# Mutating a minibinder against an MTH938/NDUFAF3 family protein

The target is an MTH938/NDUFAF3 family protein from Caulobacteraceae, or possibly one domain of it: MLILQDEARPWPVRSLAELTPEQFAEVIGLGAREVEFVLLGVGQVNAQPPRAVREALARAGIGLEFMDTPTAARTYNLLTAEGRRLAAALIAI

The starting design is a minibinder of 63 residues: SFREEAIDRIIEVLRERGVPPSDKLYHYVIYFKVLSQFGLDPTLEDLDEIREELIRRGVAKPQ

Here is the predicted structure of the unmutated complex.
Amino acid sequence: MLILQDEARPWPVRSLAELTPEQFAEVIGLGAREVEFVLLGVGQVNAQPPRAVREALARAGIGLEFMDTPTAARTYNLLTAEGRRLAAALIAI
Amino acid sequence: SFREEAIDRIIEVLRERGVPPSDKLYHYVIYFKVLSQFGLDPTLEDLDEIREELIRRGVAKPQ
């Protein structure tokens, strides 16, 4: 699931191992003014995303932090009211 | 105490990520992430209290 601009959208990413920069194209296309930070839920157990993904978001000037999906969802819900343009990219568990 | 251990870990992660002291959102993301790893479920008030402590320690700055 991808949450952008307060709207949930389909995101056909089933596992961290298949994650690529192309799956963030919509986020990157909006740009850093629209999306300042991405919370990545990596699945049931926390693990680092691929380097190429981290680098692609960094080149776009978009922040990234990763955690298990339940924690990412809770973080998003708690912090969405802080006034920053926060997005969530959640791999299902 | 779990609180002291969590704060120490938060500071360590902020340093590893190079999070600017003034980036409140990124700080709160890290606070929540680390506290969750300790089995805690913090409220926004809990994150505010941690931020005030880190401001006292010079690790965080007001925006």

On one side of the site, the target's strands present hydrophobic F37, L39 and M67 along with acidic E65. On the other, a target helix carries T71, R74, T75, L78, L79 and E82. The binder lays its second helix against both.

The effect of every mutation is inferred from how a model rates a predicted interface, so structures and outcomes alike are computed, not measured. Each design is compared with its parent, the best design so far.

## I30→Y and F32→L

Problem: In the binder's second helix, I30 rests against target E65, and F32 against target T71, R74, T75 and L78. What happens with tyrosine at 30 and leucine at 32?

Solution: Predicted binding is far weaker, and the parent stays. The model cannot place this binder reliably, and neither mutation can be blamed alone.

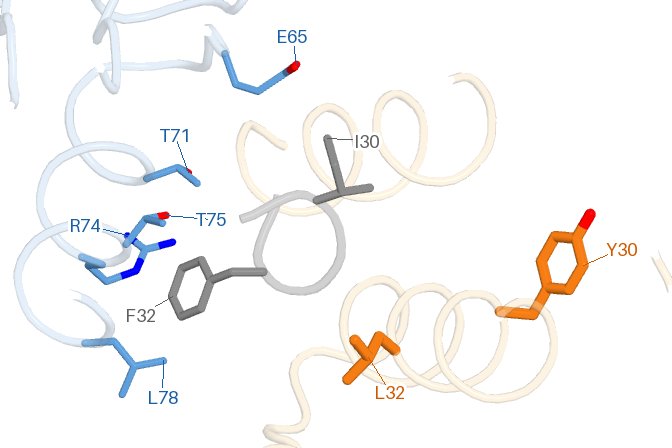
I30→Y and F32→L overlaid on the parent's pose, with old side chains gray, new ones orange, and target E65, T71, R74, T75 and L78 blue. Each close-up shows one of several predicted models, with close polar atoms joined by dashes; the discussion ignores those that don't recur across predictions.

## Y28→E

Problem: Binder Y28, also in the second helix, lies against target L79. How does glutamate fare here?

Solution: It scores above the parent and takes its place. E28 still touches target L79, while binder L25 loses that contact. The new acid sits near the like charge of target E82, so the contacts do not explain the gain.

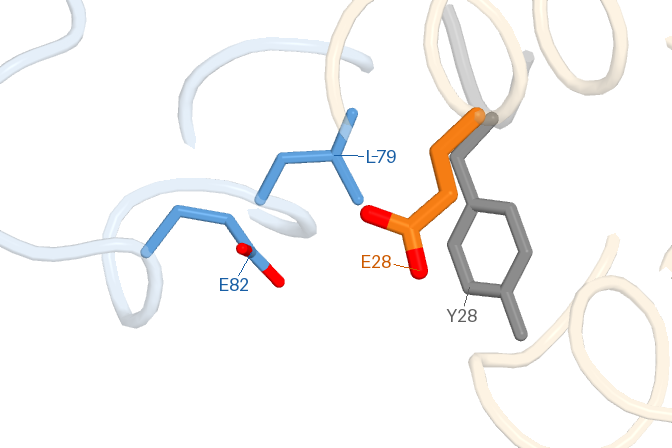
Y28→E beside target L79 and E82.

## T43→I

Problem: T43, in a binder loop, only grazes target L78. What does a hydrophobic isoleucine do?

Solution: The calculation strongly disfavors it. I43 packs against target L78, but binder F32 trades target T71 and R74 for L79, which binder E28 no longer touches. The local gain may come at the expense of the second helix's fit.

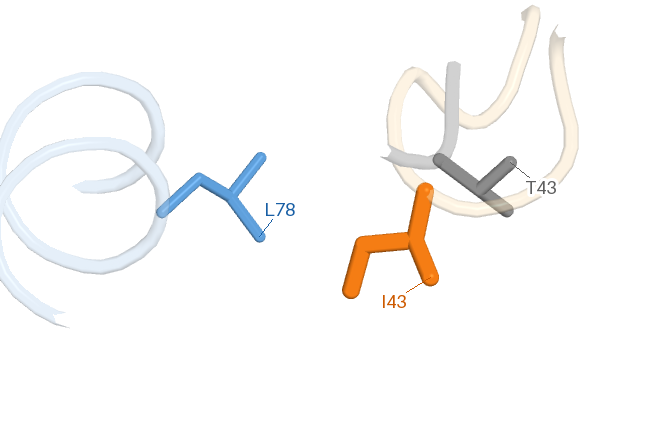
T43→I beside target L78.

## R17→P and D23→E

Problem: R17, in the binder's first helix, touches target F66 and forms a salt bridge with target E65. Binder loop residue D23 has no lasting contact. What follows from proline at 17 and glutamate at 23?

Solution: The pair scores far below the parent, with no dependable binding geometry. Proline cannot form the salt bridge and may distort the helix, though its effect is not isolated.

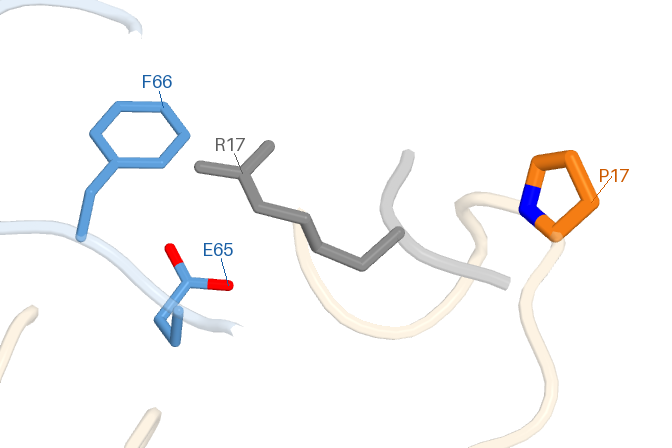
R17→P overlaid on the parent's pose, with target E65 and F66.

## K33→L

Problem: K33, in the binder's second helix, touches target M67, forms a salt bridge with target E65 and hydrogen-bonds to the backbone of target F66. How does leucine compare?

Solution: Predicted affinity is much lower, and the binder's placement becomes uncertain. The likely cause is that leucine can make neither polar interaction.

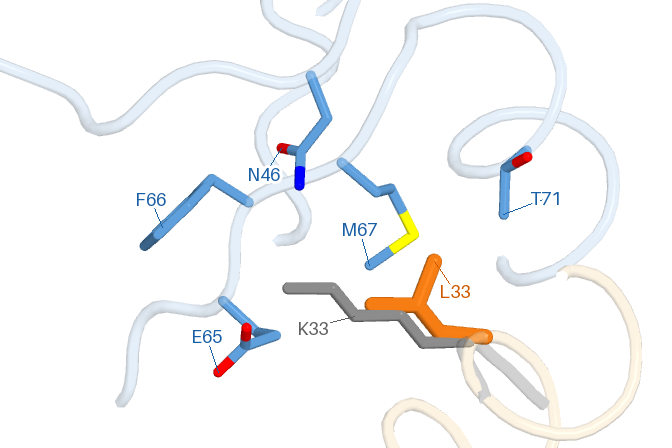
K33→L overlaid on the parent's pose, near target E65, F66 and M67.

## S36→E

Problem: Further along that helix, binder S36 just brushes target T71 and R74. What is the effect of glutamate?

Solution: It is predicted to be deleterious, even though E36 packs against target T71 and forms a salt bridge with target R74. Perhaps the pairing does not repay the cost of stripping water from the charges.

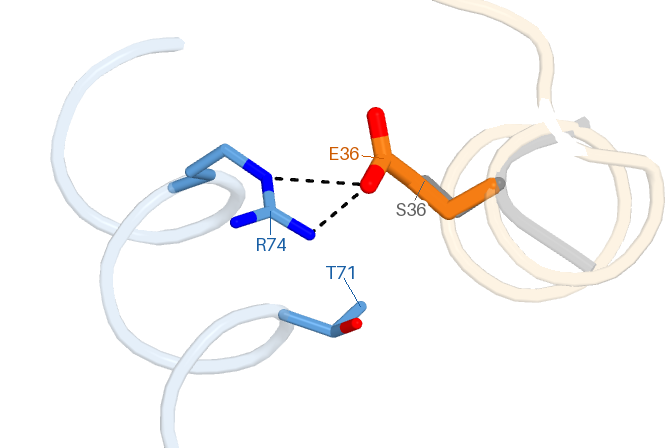
S36→E beside target T71 and R74.

## L44→P

Problem: L44, in the binder's third helix, leans on target L78. What happens when it becomes proline?

Solution: The design scores far below the parent. P44 loses target L78 and only skims target E82. Binder F32 leaves target T71 and R74, binder S36 meets target T71, and binder K24 nears the like charge of target R84. Lost hydrophobic packing and a constrained backbone may both contribute.

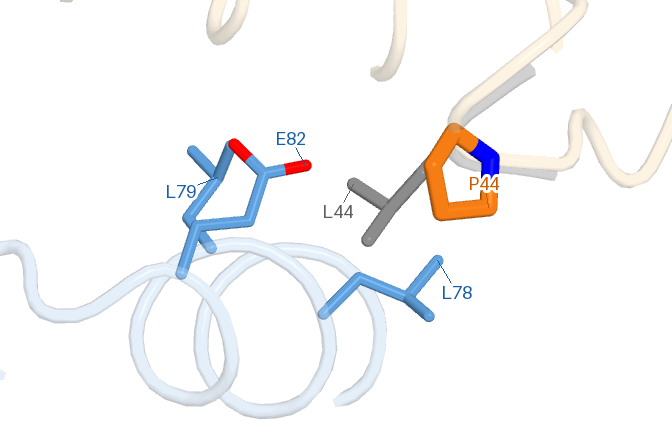
L44→P with target L78, L79 and E82.

## I30→M and P42→I

Problem: Binder I30 sits against target E65, and binder loop residue P42 lightly touches target L78. How do methionine at 30 and isoleucine at 42 fare?

Solution: Predicted binding is weaker. M30 keeps its contact, I42 makes a backbone hydrogen bond with target R74, and binder S36 hydrogen-bonds to target T71. However, binder R17 loses its packing against target E65, and binder F32 shifts from target T71 and R74 to L79. These losses may outweigh the new bonds, and either mutation could be responsible.

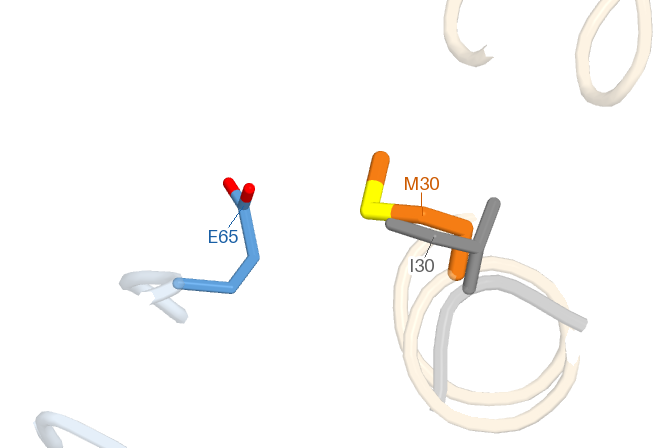
I30→M beside target E65.

## K33→R

Problem: Binder K33 engages target E65, M67 and the F66 backbone. What does arginine, with the same charge, do?

Solution: The calculation disfavors it. R33 makes all the same contacts, so they offer no explanation. Its broad guanidinium group may fit less comfortably than lysine's compact amine.

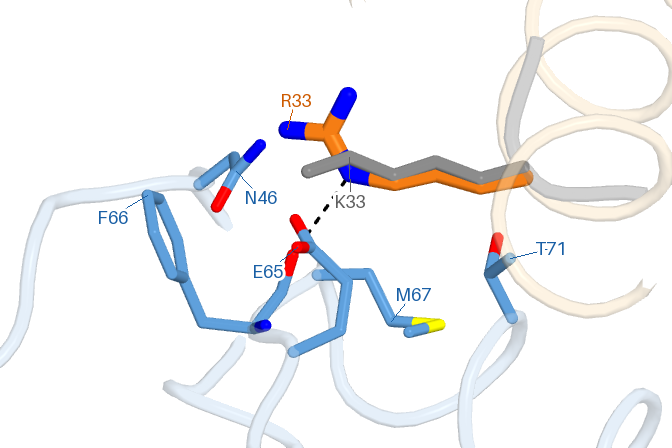
K33→R near target E65, F66 and M67.

## F32→Y

Problem: Binder F32 spans target T71, R74, T75 and L78. What comes of adding a hydroxyl to its ring?

Solution: The mutation is predicted to be neutral, and the parent stays. Y32 keeps the packing and adds a hydrogen bond to target R74, which may merely replace one with water.

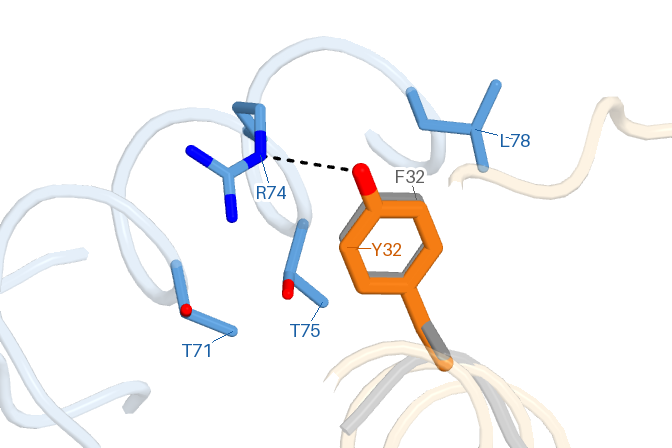
F32→Y with target T71, R74, T75 and L78.

## L25→Y

Problem: Early in the binder's second helix, L25 nestles against target E36, F37 and L86. How does the larger tyrosine compare?

Solution: Predicted affinity is far lower. Y25 keeps target F37 and L86 but exchanges target E36 for L79 and R84, while binder E28 loses target L79. The ring probably crowds a spot that suits leucine.

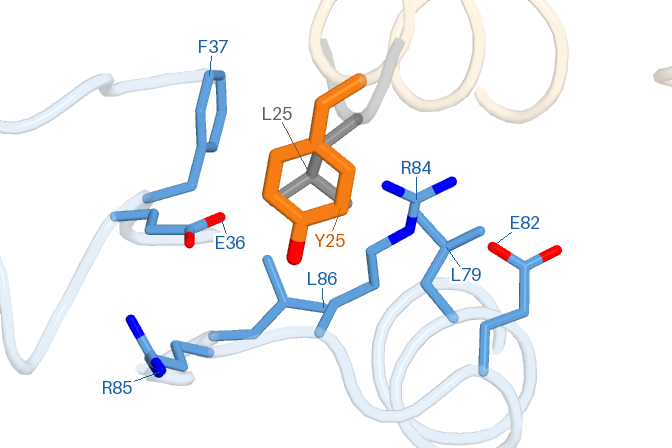
L25→Y among target E36, F37, L79, R84 and L86.

## E28→L and L44→F

Problem: Binder E28 touches target L79 near acidic target E82, and binder L44 touches target L78. What happens with leucine at 28 and phenylalanine at 44?

Solution: This design scores below the parent. L28 keeps target L79 without the charge repulsion, while F44 moves from target L78 to L79 and E82. Losing target L78 may matter, but the mutations' effects cannot be separated.

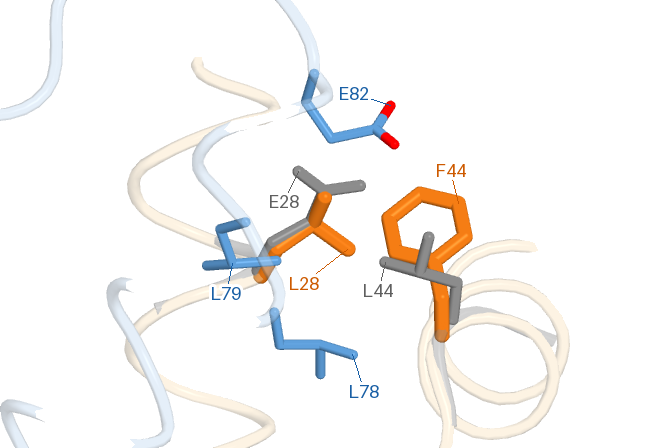
E28→L and L44→F with target L78, L79 and E82.

## F2→L and F32→T

Problem: F2, in the binder's first helix, makes no persistent target contact, whereas binder F32 covers target T71, R74, T75 and L78. What do leucine at 2 and threonine at 32 bring?

Solution: Together they are predicted to be beneficial, and both enter the parent. L2 stays off the interface, and T32 touches only target T75. A smaller residue may let the helices settle together, though the mutation at 2 could also contribute.

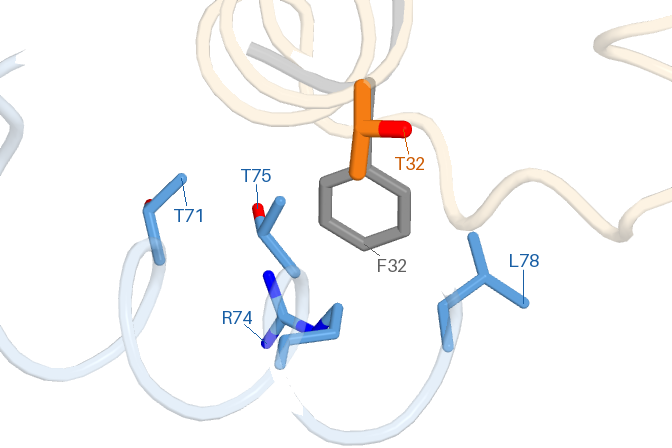
F32→T with target T71, R74, T75 and L78.

## E28→Y

Problem: Binder E28 still lies against target L79 and close to target E82. How does the original tyrosine fare in this parent?

Solution: Predicted binding is much weaker. Y28 packs against both residues, but binder R17 loses its packing with target E65 and F66, and binder L25 loses target E36. The bulky ring may tilt the binder away from the strands, which would fit the earlier preference for glutamate.

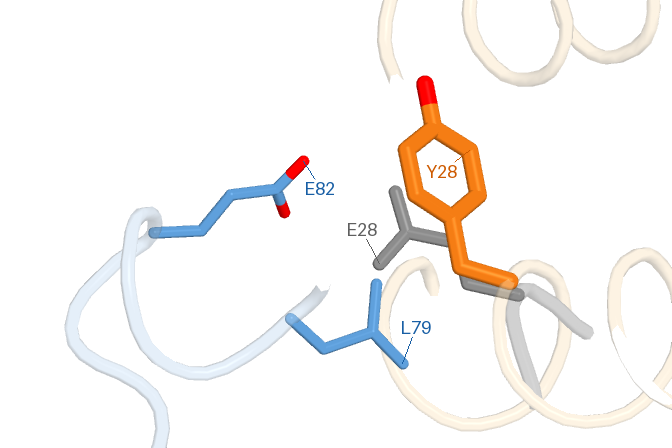
E28→Y beside target L79 and E82.

## S36→L

Problem: Binder S36 now rests on target T71. What is the effect of leucine?

Solution: Predicted affinity is higher, and this design becomes the parent. L36 contacts target T71 and R74, and binder K33 also reaches target T71, although binder K24 nears the like charge of target R84. Given the glutamate result, the nonpolar parts of the target's threonine and arginine seem more useful here than the arginine's charge.

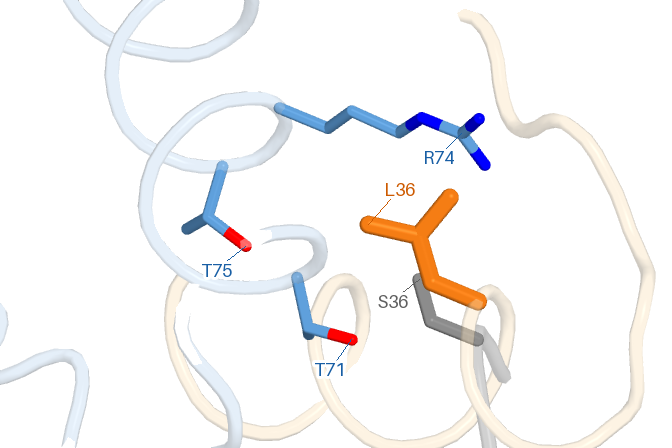
S36→L with target T71, R74 and T75.

## T32→Q

Problem: Binder T32 touches only target T75. How does the longer glutamine compare?

Solution: It is disfavored by the calculation. Q32 reaches target L78 as well as T75, but binder V29 loses target L79. The added length may disturb neighboring packing, though size is not a proven cause.

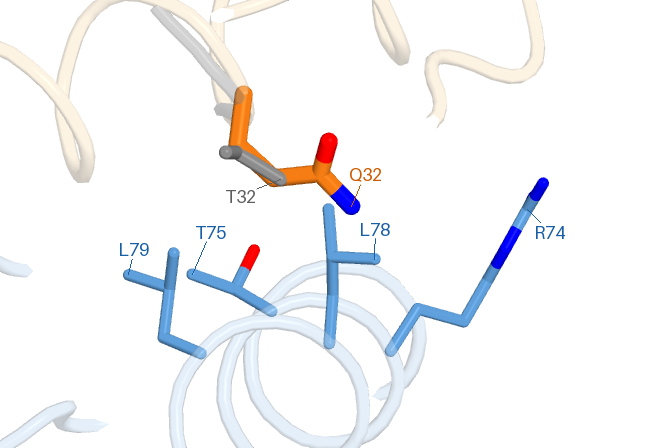
T32→Q with target R74, T75, L78 and L79.

## Y26→R

Problem: Y26, in the binder's second helix, lies against target F37 and E65, and hydrogen-bonds to target E65 and the target L64 backbone. What does arginine do here?

Solution: It is predicted to be strongly deleterious. R26 keeps target F37 and the backbone bond, and forms a salt bridge with target E65. Yet binder positions 17, 26 and 30 all stop packing against that glutamate, and binder R17 loses target F66. A further positive charge near binder R17 and K33 probably cannot replace the ring's fit.

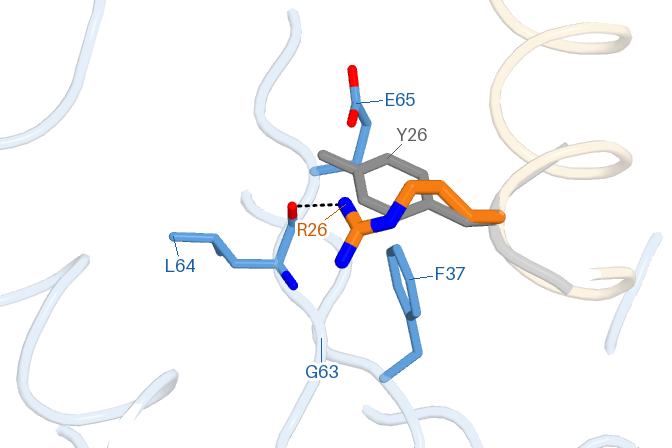
Y26→R with target F37, L64 and E65.

## L36→V

Problem: Binder L36 sits against target T71 and R74. What happens when it is shortened to valine?

Solution: The design scores about level with the parent, which is kept. V36 holds both contacts, and binder L40 gains a backbone hydrogen bond with target R74. Either aliphatic side chain appears to serve.

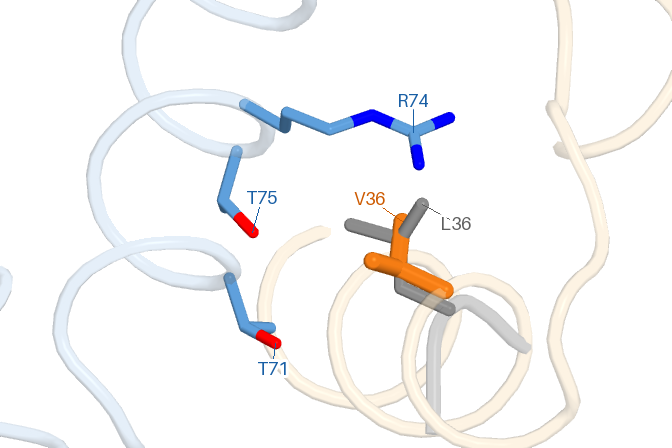
L36→V with target T71, R74 and T75.

## L25→Y and V29→K

Problem: Binder L25 touches target E36, F37, R84 and L86. One turn along, binder V29 meets target F37, L39, E65 and L79. How do tyrosine at 25 and lysine at 29 fare?

Solution: Predicted binding is far weaker, and the model finds no reliable arrangement. Burying lysine among hydrophobic residues is probably costly, but L25→Y was strongly disfavored alone, so lysine's share is unknown.

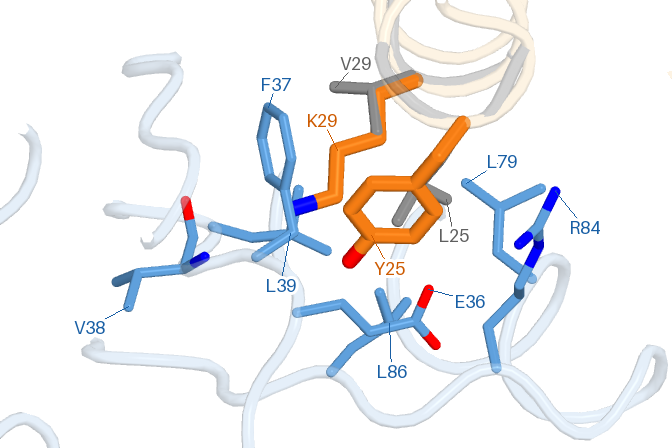
L25→Y and V29→K overlaid on the parent's pose, with target E36, F37, L39, L79, R84 and L86.

## What this target wants from a binder

The best design carries F2→L, Y28→E, F32→T and S36→L, and scores far above the start, with a confidently predicted interface: SLREEAIDRIIEVLRERGVPPSDKLYHEVIYTKVLLQFGLDPTLEDLDEIREELIRRGVAKPQ

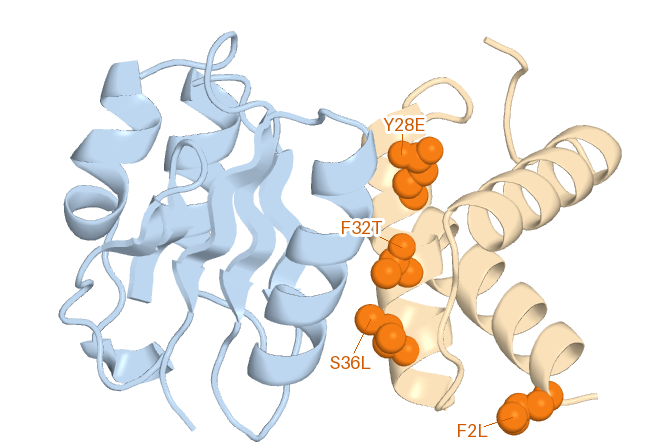
The final complex, with the target pale blue, the binder pale orange, and side chains that differ from the start as orange spheres.

The predictions favor a binder that surrounds target E65 with R17, Y26, I30 and K33. Lysine at 33 and tyrosine at 26 have the clearest support, since arginine is disfavored at both despite forming a salt bridge. Beside them, aliphatic L25 and V29 cover the patch around target F37. Positions 17, 29 and 30 change only alongside other mutations, so their needs are less certain.

Facing the target helix, the calculation favors glutamate over tyrosine at binder position 28, threonine over glutamine at 32, leucine or valine at 36, and leucine at 44 against target L78. It disfavors tyrosine at 25, leucine at 33, glutamate at 36, isoleucine at 43 and proline at 44. Across these predictions, an extra hydrogen bond or salt bridge is no guarantee of improvement, especially when neighboring residues lose their packing.